Student: The target is the bacterial large ribosomal subunit protein bL17: MRHRNTKRKLGRKTGPRVSMLRNLVESVILYESIQTTKAKAKEARKIVEKLITIGKKGDLASRRQLMKYLYTDLSVKKILEVLAPKYKNRKGGYTRVTLLGTRKGDGAEIVKLELV

The starting nanobody, numbered sequentially, is: EVQLVESGGGLVQAGGSLRLSCAASGSISGNYLMGWYRQAPGKQRVVVASILGRSLTYYSNSVKGRFTISRDNAKNTVYLQMNSLKPEDTAVYYCWLRRSVNSQYWGQGTQVTVSS

Predicted complex (target, then binder):
Amino acid sequence: MRHRNTKRKLGRKTGPRVSMLRNLVESVILYESIQTTKAKAKEARKIVEKLITIGKKGDLASRRQLMKYLYTDLSVKKILEVLAPKYKNRKGGYTRVTLLGTRKGDGAEIVKLELV
Amino acid sequence: EVQLVESGGGLVQAGGSLRLSCAASGSISGNYLMGWYRQAPGKQRVVVASILGRSLTYYSNSVKGRFTISRDNAKNTVYLQMNSLKPEDTAVYYCWLRRSVNSQYWGQGTQVTVSS
Repeated sequence: MRHRNTKRKLGRKTGPRVSMLRNLVESVILYESIQTTKAKAKEARKIVEKLITIGKKGDLASRRQLMKYLYTDLSVKKILEVLAPKYKNRKGGYTRVTLLGTRKGDGAEIVKLELV
Repeated sequence: EVQLVESGGGLVQAGGSLRLSCAASGSISGNYLMGWYRQAPGKQRVVVASILGRSLTYYSNSVKGRFTISRDNAKNTVYLQMNSLKPEDTAVYYCWLRRSVNSQYWGQGTQVTVSS
């Protein structure tokens, strides 16, 4: 029997594709750099920058907006306490996309999506 | 695979202190969060505290100011210092490690009982 800790949903149910994009966005917020396809990076990038812009407002309504999208309290806290102050004087452009190569099989471009 | 082993639970009187430890082993590379959840009898498992790296922390309101989470990255170990314990803190405490929504691991749990 494989010893594996249980995957648990924190009382929330989300469809597979929405879950994948939200998970990707949260990973960029938390870990500041991820690898993914160019297509997914393009989508995730827009949301990451929007969430950071929301966080820069810093009010209760903004916190509630972030909590609706992000899965973990730590990711919300990171936007409000780390990223928003870091980018206080920057108008957008919080992310960078770097080509890493192409994937075997389907030829999809693989990129690094990261915070600047 | 990741395995999590908790220790430090037990019986303590109200106002007392306990320190929980959780050692992670196995395939531990890349980025991840660690933290603690607890489950009281008849209740759902809820977050107590979580940590990213050494310094970004989250605490539930019920434990803020009384509990402190910390992490030794060299040992892949997370700690929960629990002070000023109350009977309401009685629960099974679970160590948690999360890379993403689909890559989460749980310990077997350690009982904490706070008597009045």

Tutor: All structures and effects here come from prediction rather than measurement, and real binding may differ.

Student: The first candidate makes two substitutions in the nanobody, N31F in CDR1 and Y105H in CDR3. N31 rests against target Y31, while Y105 has no stable contact. Is the pair deleterious to binding?

Tutor: Yes, it is predicted to be strongly deleterious, with no reliable binding pose. Phenylalanine may be too bulky beside the target's tyrosine. The starting design remains our template, the best so far.

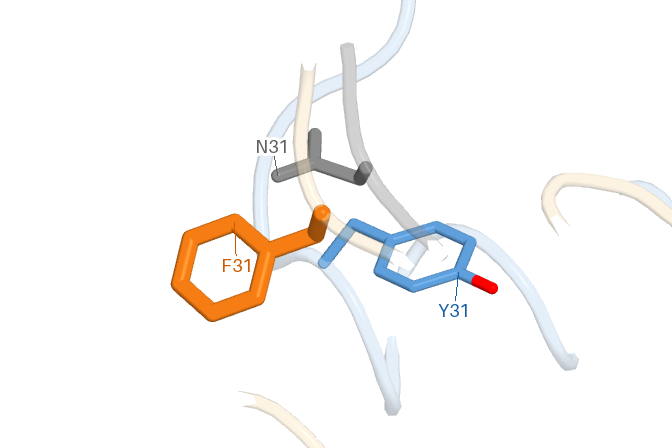
N31F overlaid on the earlier pose beside target Y31, with old side chains gray, new ones orange and target residues blue. Throughout, dashed lines are the polar contacts of just the one model drawn; the text follows the consensus of the predictions, so the two can differ.

Student: Next come Y58N, R99M and V101N. In CDR2, Y58 packs against target D73 and L74. In CDR3, R99 and V101 make backbone hydrogen bonds to target Y31 and N23 respectively, and V101 also touches N23 and Y71. How does binding change?

Tutor: It erodes sharply in the prediction, and the pose becomes uncertain. The two polar asparagines probably give up useful nonpolar packing.

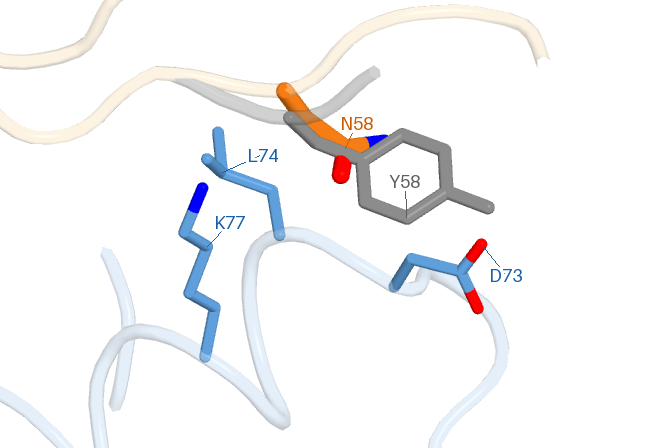
Y58N near target D73, L74 and K77.

Student: Take S50L, L52M and S100N. L52 in CDR2 lies against target L30 and Y31, while S50 grazes target L74 and S100 grazes N23. Does this candidate bind more tightly than the template?

Tutor: No, far less tightly by prediction, with no convincing complex. A larger residue at 50 and a flexible methionine at 52 could disturb the fit against the target's hydrophobic patch.

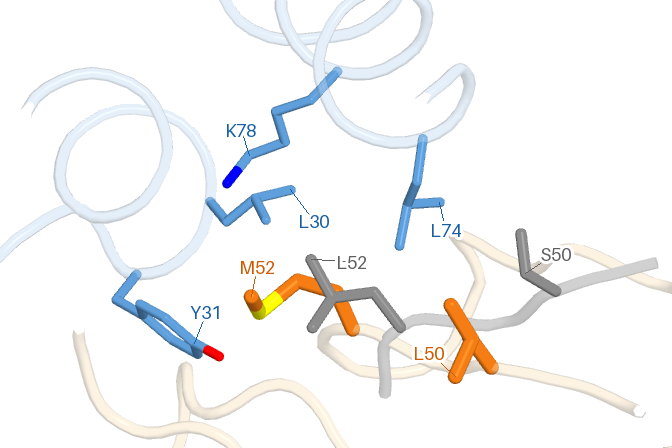
L52M and S50L with target L30, Y31, L74 and K78.

Student: I51 only brushes target L74, and W96 only brushes target T72. Are I51M and W96L together deleterious?

Tutor: Yes, the expected loss is large, and no dependable pose emerges. Such faint contacts don't explain it; perhaps these residues support the nanobody's own loops.

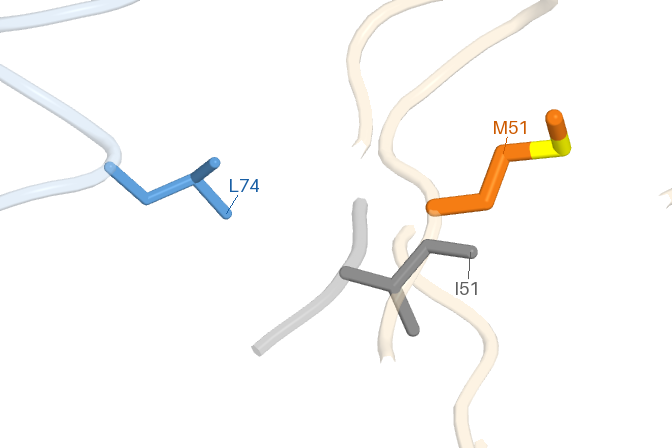
I51M beside target L74.

Student: How do Y32F, L56K and Y105F change binding? Y32 lightly touches target Y31, L56 in CDR2 packs against target L74 and K78, and Y105 lacks a regular partner.

Tutor: They greatly erode predicted binding, leaving the placement unresolved. I suspect L56K, which puts a positive charge near target lysines, though the two lost hydroxyls could also matter.

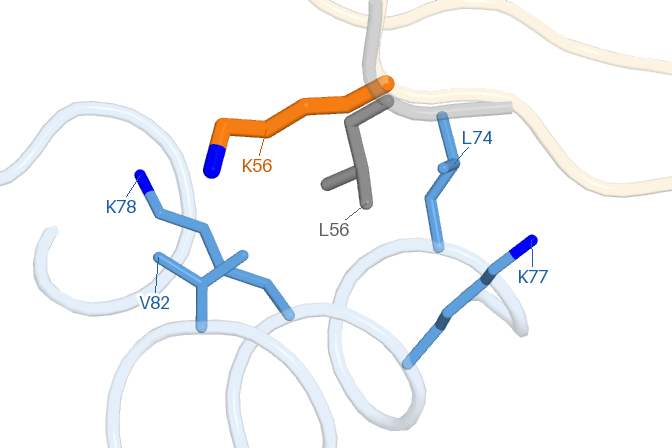
L56K overlaid on the earlier pose, with target L74, K77, K78 and V82.

Student: Now R98Y and S100R, both in CDR3. R98 forms a salt bridge with target E26, a backbone hydrogen bond to Y31 and a contact with T72. S100 skims target N23. Is binding tighter?

Tutor: Yes, it is predicted to be tighter, and this becomes the template. Y98 hydrogen-bonds to target E26, packs against E26, L30 and T72, and keeps the backbone bond to Y31. R100 just grazes target N23 and S27.

The pose also shifts. Nanobody N31 and R99 lose their packing and backbone bond, respectively, with target Y31. In exchange, nanobody Y32 packs against that tyrosine, and L33 gains a backbone bond to it plus a contact with target T72. Tyrosine plausibly suits position 98 because it offers both a polar partner for the glutamate and a ring for the nearby leucine, although the two substitutions aren't separated here.

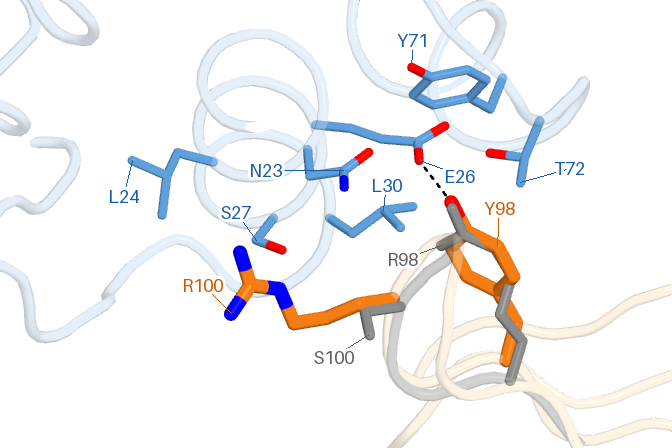
R98Y and S100R among target N23, L24, E26, S27, L30, Y71 and T72.

Student: On that template, consider T57A and Y98W. T57 has a backbone hydrogen bond to target K77, and Y98 bridges target E26 and L30. Is this deleterious?

Tutor: Yes, severely so in the model, which cannot settle on a pose. Tryptophan is bulkier and lacks the hydroxyl that likely serves E26. Alanine could in principle keep a backbone bond, but might alter the shape of CDR2.

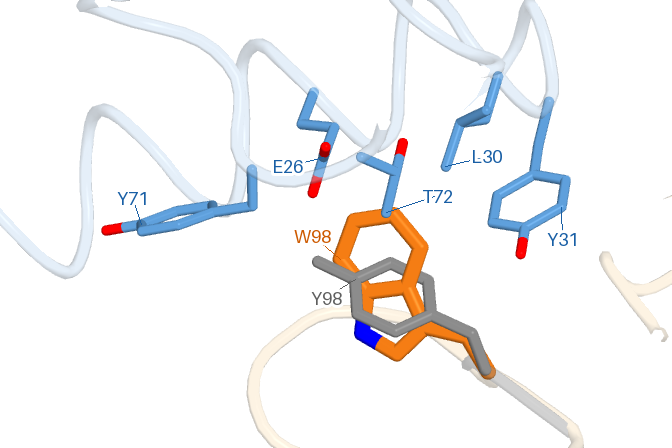
Y98W overlaid on the earlier pose, with target E26, L30, Y31, Y71 and T72.

Student: What do S50D and L52V do to binding? S50 sits at the edge of target L74, and L52 now packs against target L30, Y31 and L74.

Tutor: Predicted binding falls steeply, without a trustworthy pose. Aspartate brings charge to a greasy surface, and valine may be too short to span leucine's contacts.

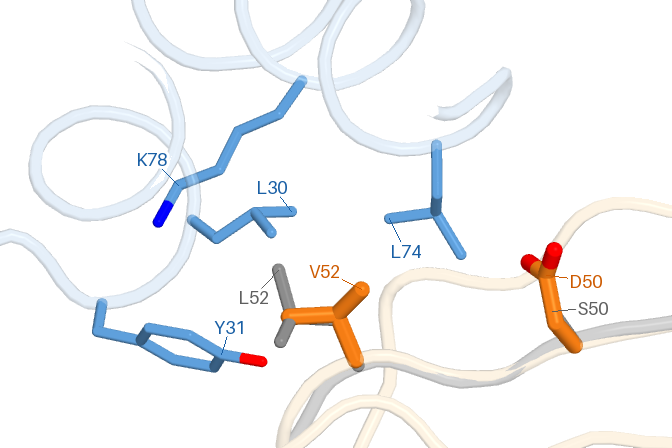
L52V and S50D overlaid on the earlier pose, near target L30, Y31, L74 and K78.

Student: L52F with Y98R changes two residues that both lie against target L30. Does that candidate bind more tightly?

Tutor: No, much less tightly, the prediction suggests, and its position is unclear. Phenylalanine may crowd the patch, while restoring arginine gives up the ring at 98.

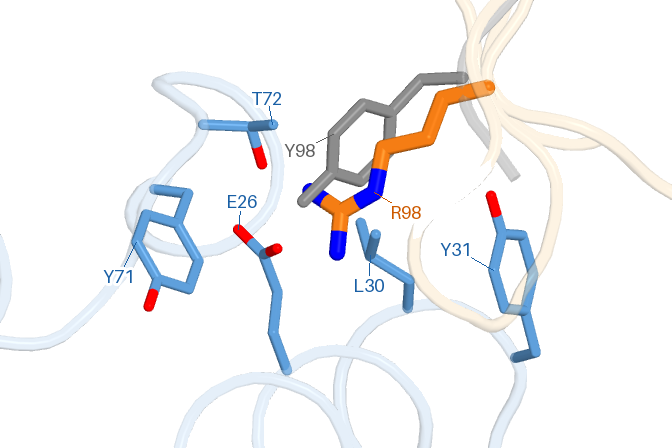
Y98R overlaid on the earlier pose, beside target E26, L30, Y31, Y71 and T72.

Student: Are L33I, Y98T and N102H deleterious? L33 in CDR1 packs against target L30, T72 and L74 and has its backbone bond to Y31. Y98 hydrogen-bonds to target E26, and N102 hardly touches N23.

Tutor: Yes, they are expected to be very damaging, and no clear complex forms. Threonine probably cannot reach E26, and isoleucine branches closer to the backbone than leucine, which may spoil the fit.

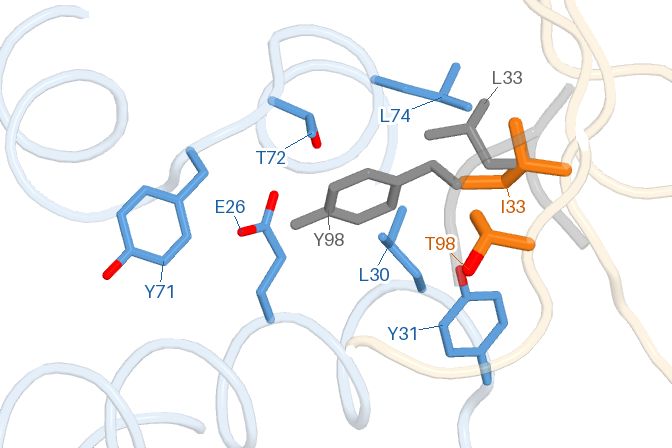
L33I and Y98T with target E26, L30, Y31, Y71, T72 and L74.

Student: How about L33D with V101Y? L33 sits between target L30 and L74, and V101 rests on target N23 and Y71. What happens to binding?

Tutor: It erodes badly in the model, with no credible pose. Burying a carboxylate between leucines is likely costly, and tyrosine may be oversized at 101.

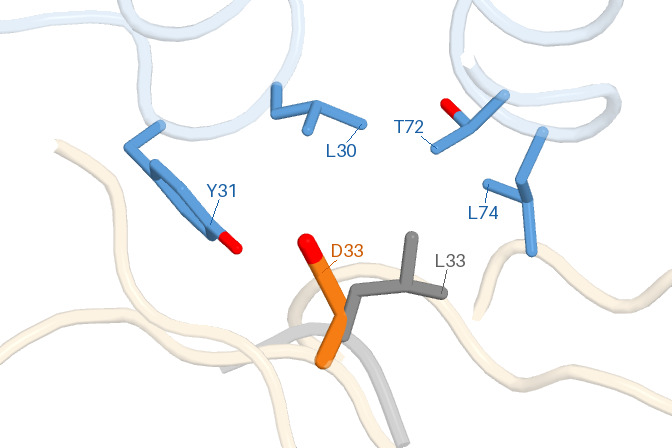
L33D overlaid on the earlier pose, facing target L30, Y31, T72 and L74.

Student: L33W and S50W replace two residues near target L74, one well packed and one scarcely in contact. Is the grip tighter?

Tutor: No, it is predicted to be far weaker, and the pose is lost. Two tryptophans probably need more room than this patch offers, however well their hydrophobicity suits it.

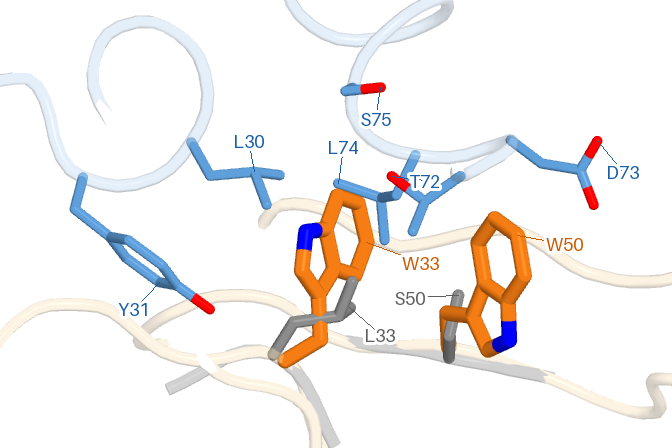
L33W and S50W overlaid on the earlier pose, with target L30, Y31, T72, D73, L74 and S75.

Student: In this template W96 has no lasting target contact, and R99 only skims target S27 and Y31. Is W96Y with R99V deleterious?

Tutor: Yes, markedly, by prediction, with no well-defined pose. The contacts offer little explanation, though a change in CDR3's shape is possible.

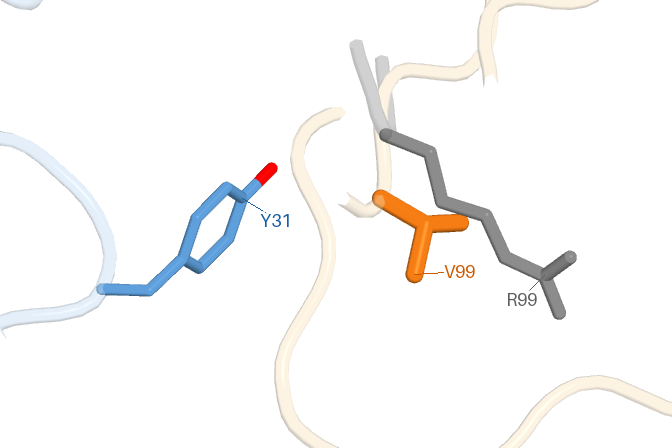
R99V beside target Y31.

Student: And how do Y98L and R99T affect binding? Y98 engages target E26, L30, Y31 and T72, whereas R99 is peripheral.

Tutor: They cut predicted binding heavily, and the docking is indeterminate. Leucine is nonpolar enough for L30 but has no side-chain group to hydrogen-bond with E26, which may account for part of the loss.

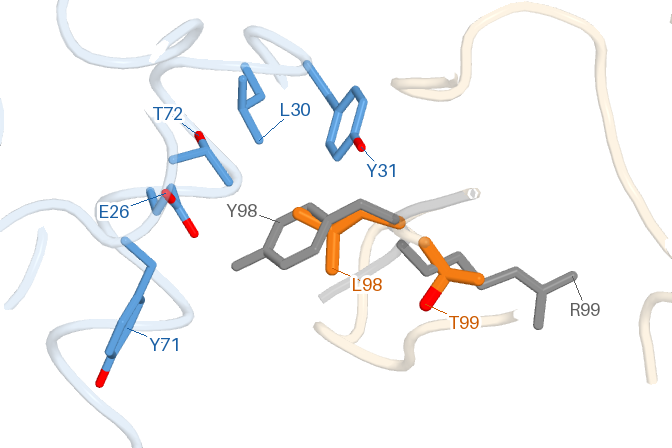
Y98L and R99T overlaid on the earlier pose, near target E26, L30, Y31, Y71 and T72.

Student: Y58S and V101T alter the residues lying on target D73 and L74 and on target N23 and Y71, respectively. Does this bind more tightly?

Tutor: No, the expected binding is much weaker, with no firm pose. Serine removes most of the packing surface at 58. Threonine is about valine's size, so any cost at 101 may come from its polarity.

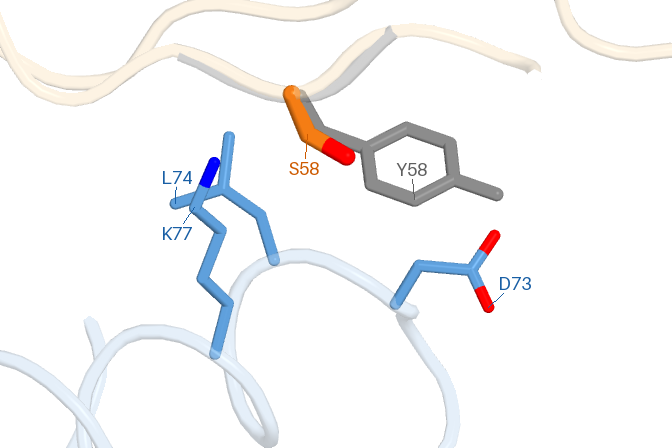
Y58S overlaid on the earlier pose, with target D73, L74 and K77.

Student: Is R99F with V101Q deleterious? R99 has its faint contacts with target S27 and Y31, and V101 packs against target N23 and Y71.

Tutor: Yes, strongly deleterious in the prediction, although there is a pose to inspect. F99 merely brushes target Y31. Q101 touches target N23, L24 and I34 and makes a backbone hydrogen bond to S27, but no longer packs against Y71. Nanobody Y98 and R100 both gain packing against target Y31. Leaving Y71 might be costly, but the contacts don't fully explain the drop: new ones need not mean better binding.

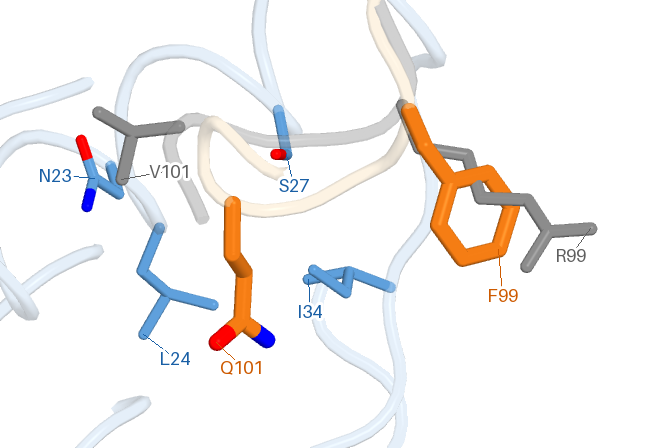
V101Q and R99F near target N23, L24, S27 and I34, with the earlier nanobody overlaid on the new pose.

Student: What is the effect of Y32V, S50T and Y98Q? Y32 leans on target Y31, S50 grazes target L74, and Y98 spans target E26 and L30.

Tutor: Modelled binding erodes drastically, and no placement is secure. Glutamine could still hydrogen-bond to a glutamate, but the candidate loses two aromatic rings, and probably their packing too.

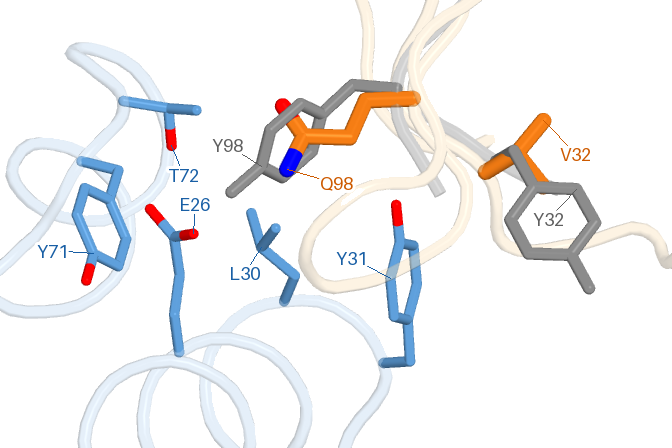
Y98Q and Y32V overlaid on the earlier pose, with target E26, L30, Y31, Y71 and T72.

Student: Y58L and Y98R replace one tyrosine on target D73 and L74 and another on target E26 and L30. Is binding tighter than the template's?

Tutor: No, it is computed to be far looser, with the pose in doubt. Besides losing the ring at 98, this puts three arginines in a row, which may suit a basic target poorly. Leucine's share of the loss can't be judged from this pair.

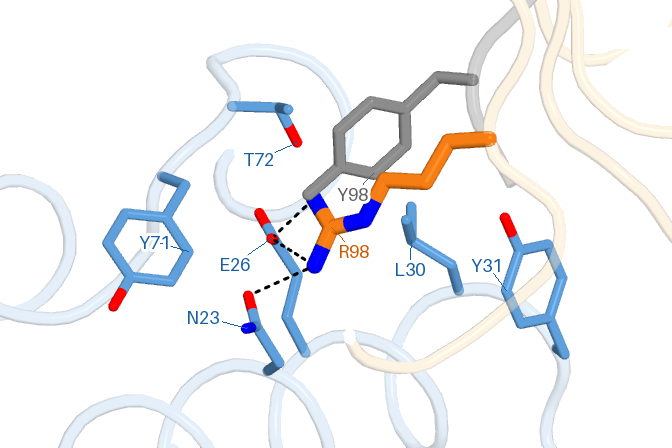
Y98R among target N23, E26, L30, Y31, Y71 and T72.

Student: Consider Y58L, R100S and V101P. Y58 packs against target D73 and L74, R100 grazes target N23 and S27, and V101 lies on target N23 and Y71. Is the combination deleterious?

Tutor: No, it is predicted to be advantageous, and it becomes the template. L58 keeps the contact with target D73, S100 has no persistent contact, and P101 still packs against target N23 and Y71. Proline may stiffen CDR3 while keeping a compact nonpolar surface, and serine removes a positive charge that touched little. No single substitution can be credited, but leucine at 58 is evidently acceptable in this setting.

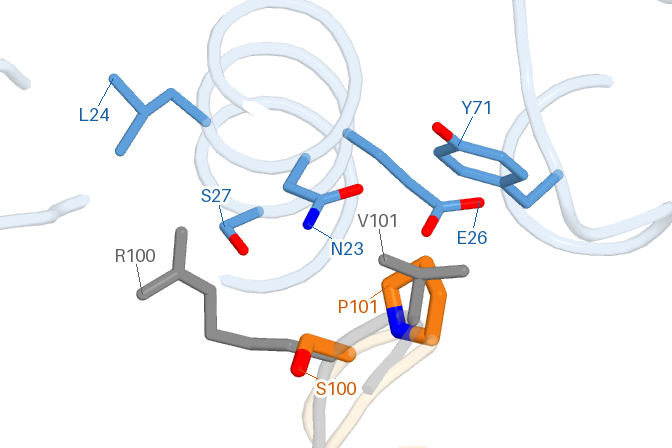
V101P and R100S with target N23, L24, E26, S27 and Y71.

Student: Which design is best overall?

Tutor: That last one. It carries Y58L, R98Y and V101P, with position 100 back to serine. It has a confidently modelled interface and is predicted to bind far better than the starting nanobody.

Its sequence is: EVQLVESGGGLVQAGGSLRLSCAASGSISGNYLMGWYRQAPGKQRVVVASILGRSLTLYSNSVKGRFTISRDNAKNTVYLQMNSLKPEDTAVYYCWLYRSPNSQYWGQGTQVTVSS

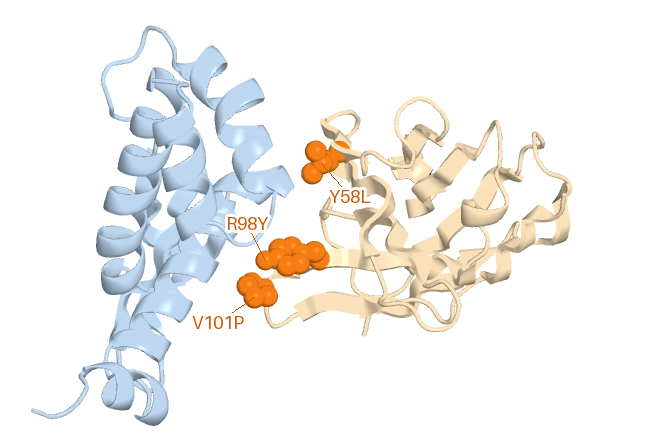
The final complex, with the target pale blue, the nanobody pale orange and side chains that differ from the start as orange spheres.

Student: So what does this target want from a binder?

Tutor: The predictions favor leucines at nanobody positions 33, 52 and 56, covering the largely helical patch around target L30, Y31, L74, K78 and V82. At 98 they favor tyrosine, which both hydrogen-bonds to target E26 and packs against L30 and T72. Nanobody Y32 rests on target Y31, and backbone hydrogen bonds link L33 and Y98 to that same residue and T57 to target K77.

At the edges, they favor a compact nonpolar residue at 101, proline in the best design, against target N23 and Y71, and leucine or tyrosine at 58 against target D73.

They disfavor charge or extra bulk at the leucine positions, replacing serine 50 or tyrosine 98, and polar residues at 58 or 101. Even W96 and R99, with little direct contact, seem best left alone. Since every candidate combines substitutions, these preferences for individual positions remain inferences.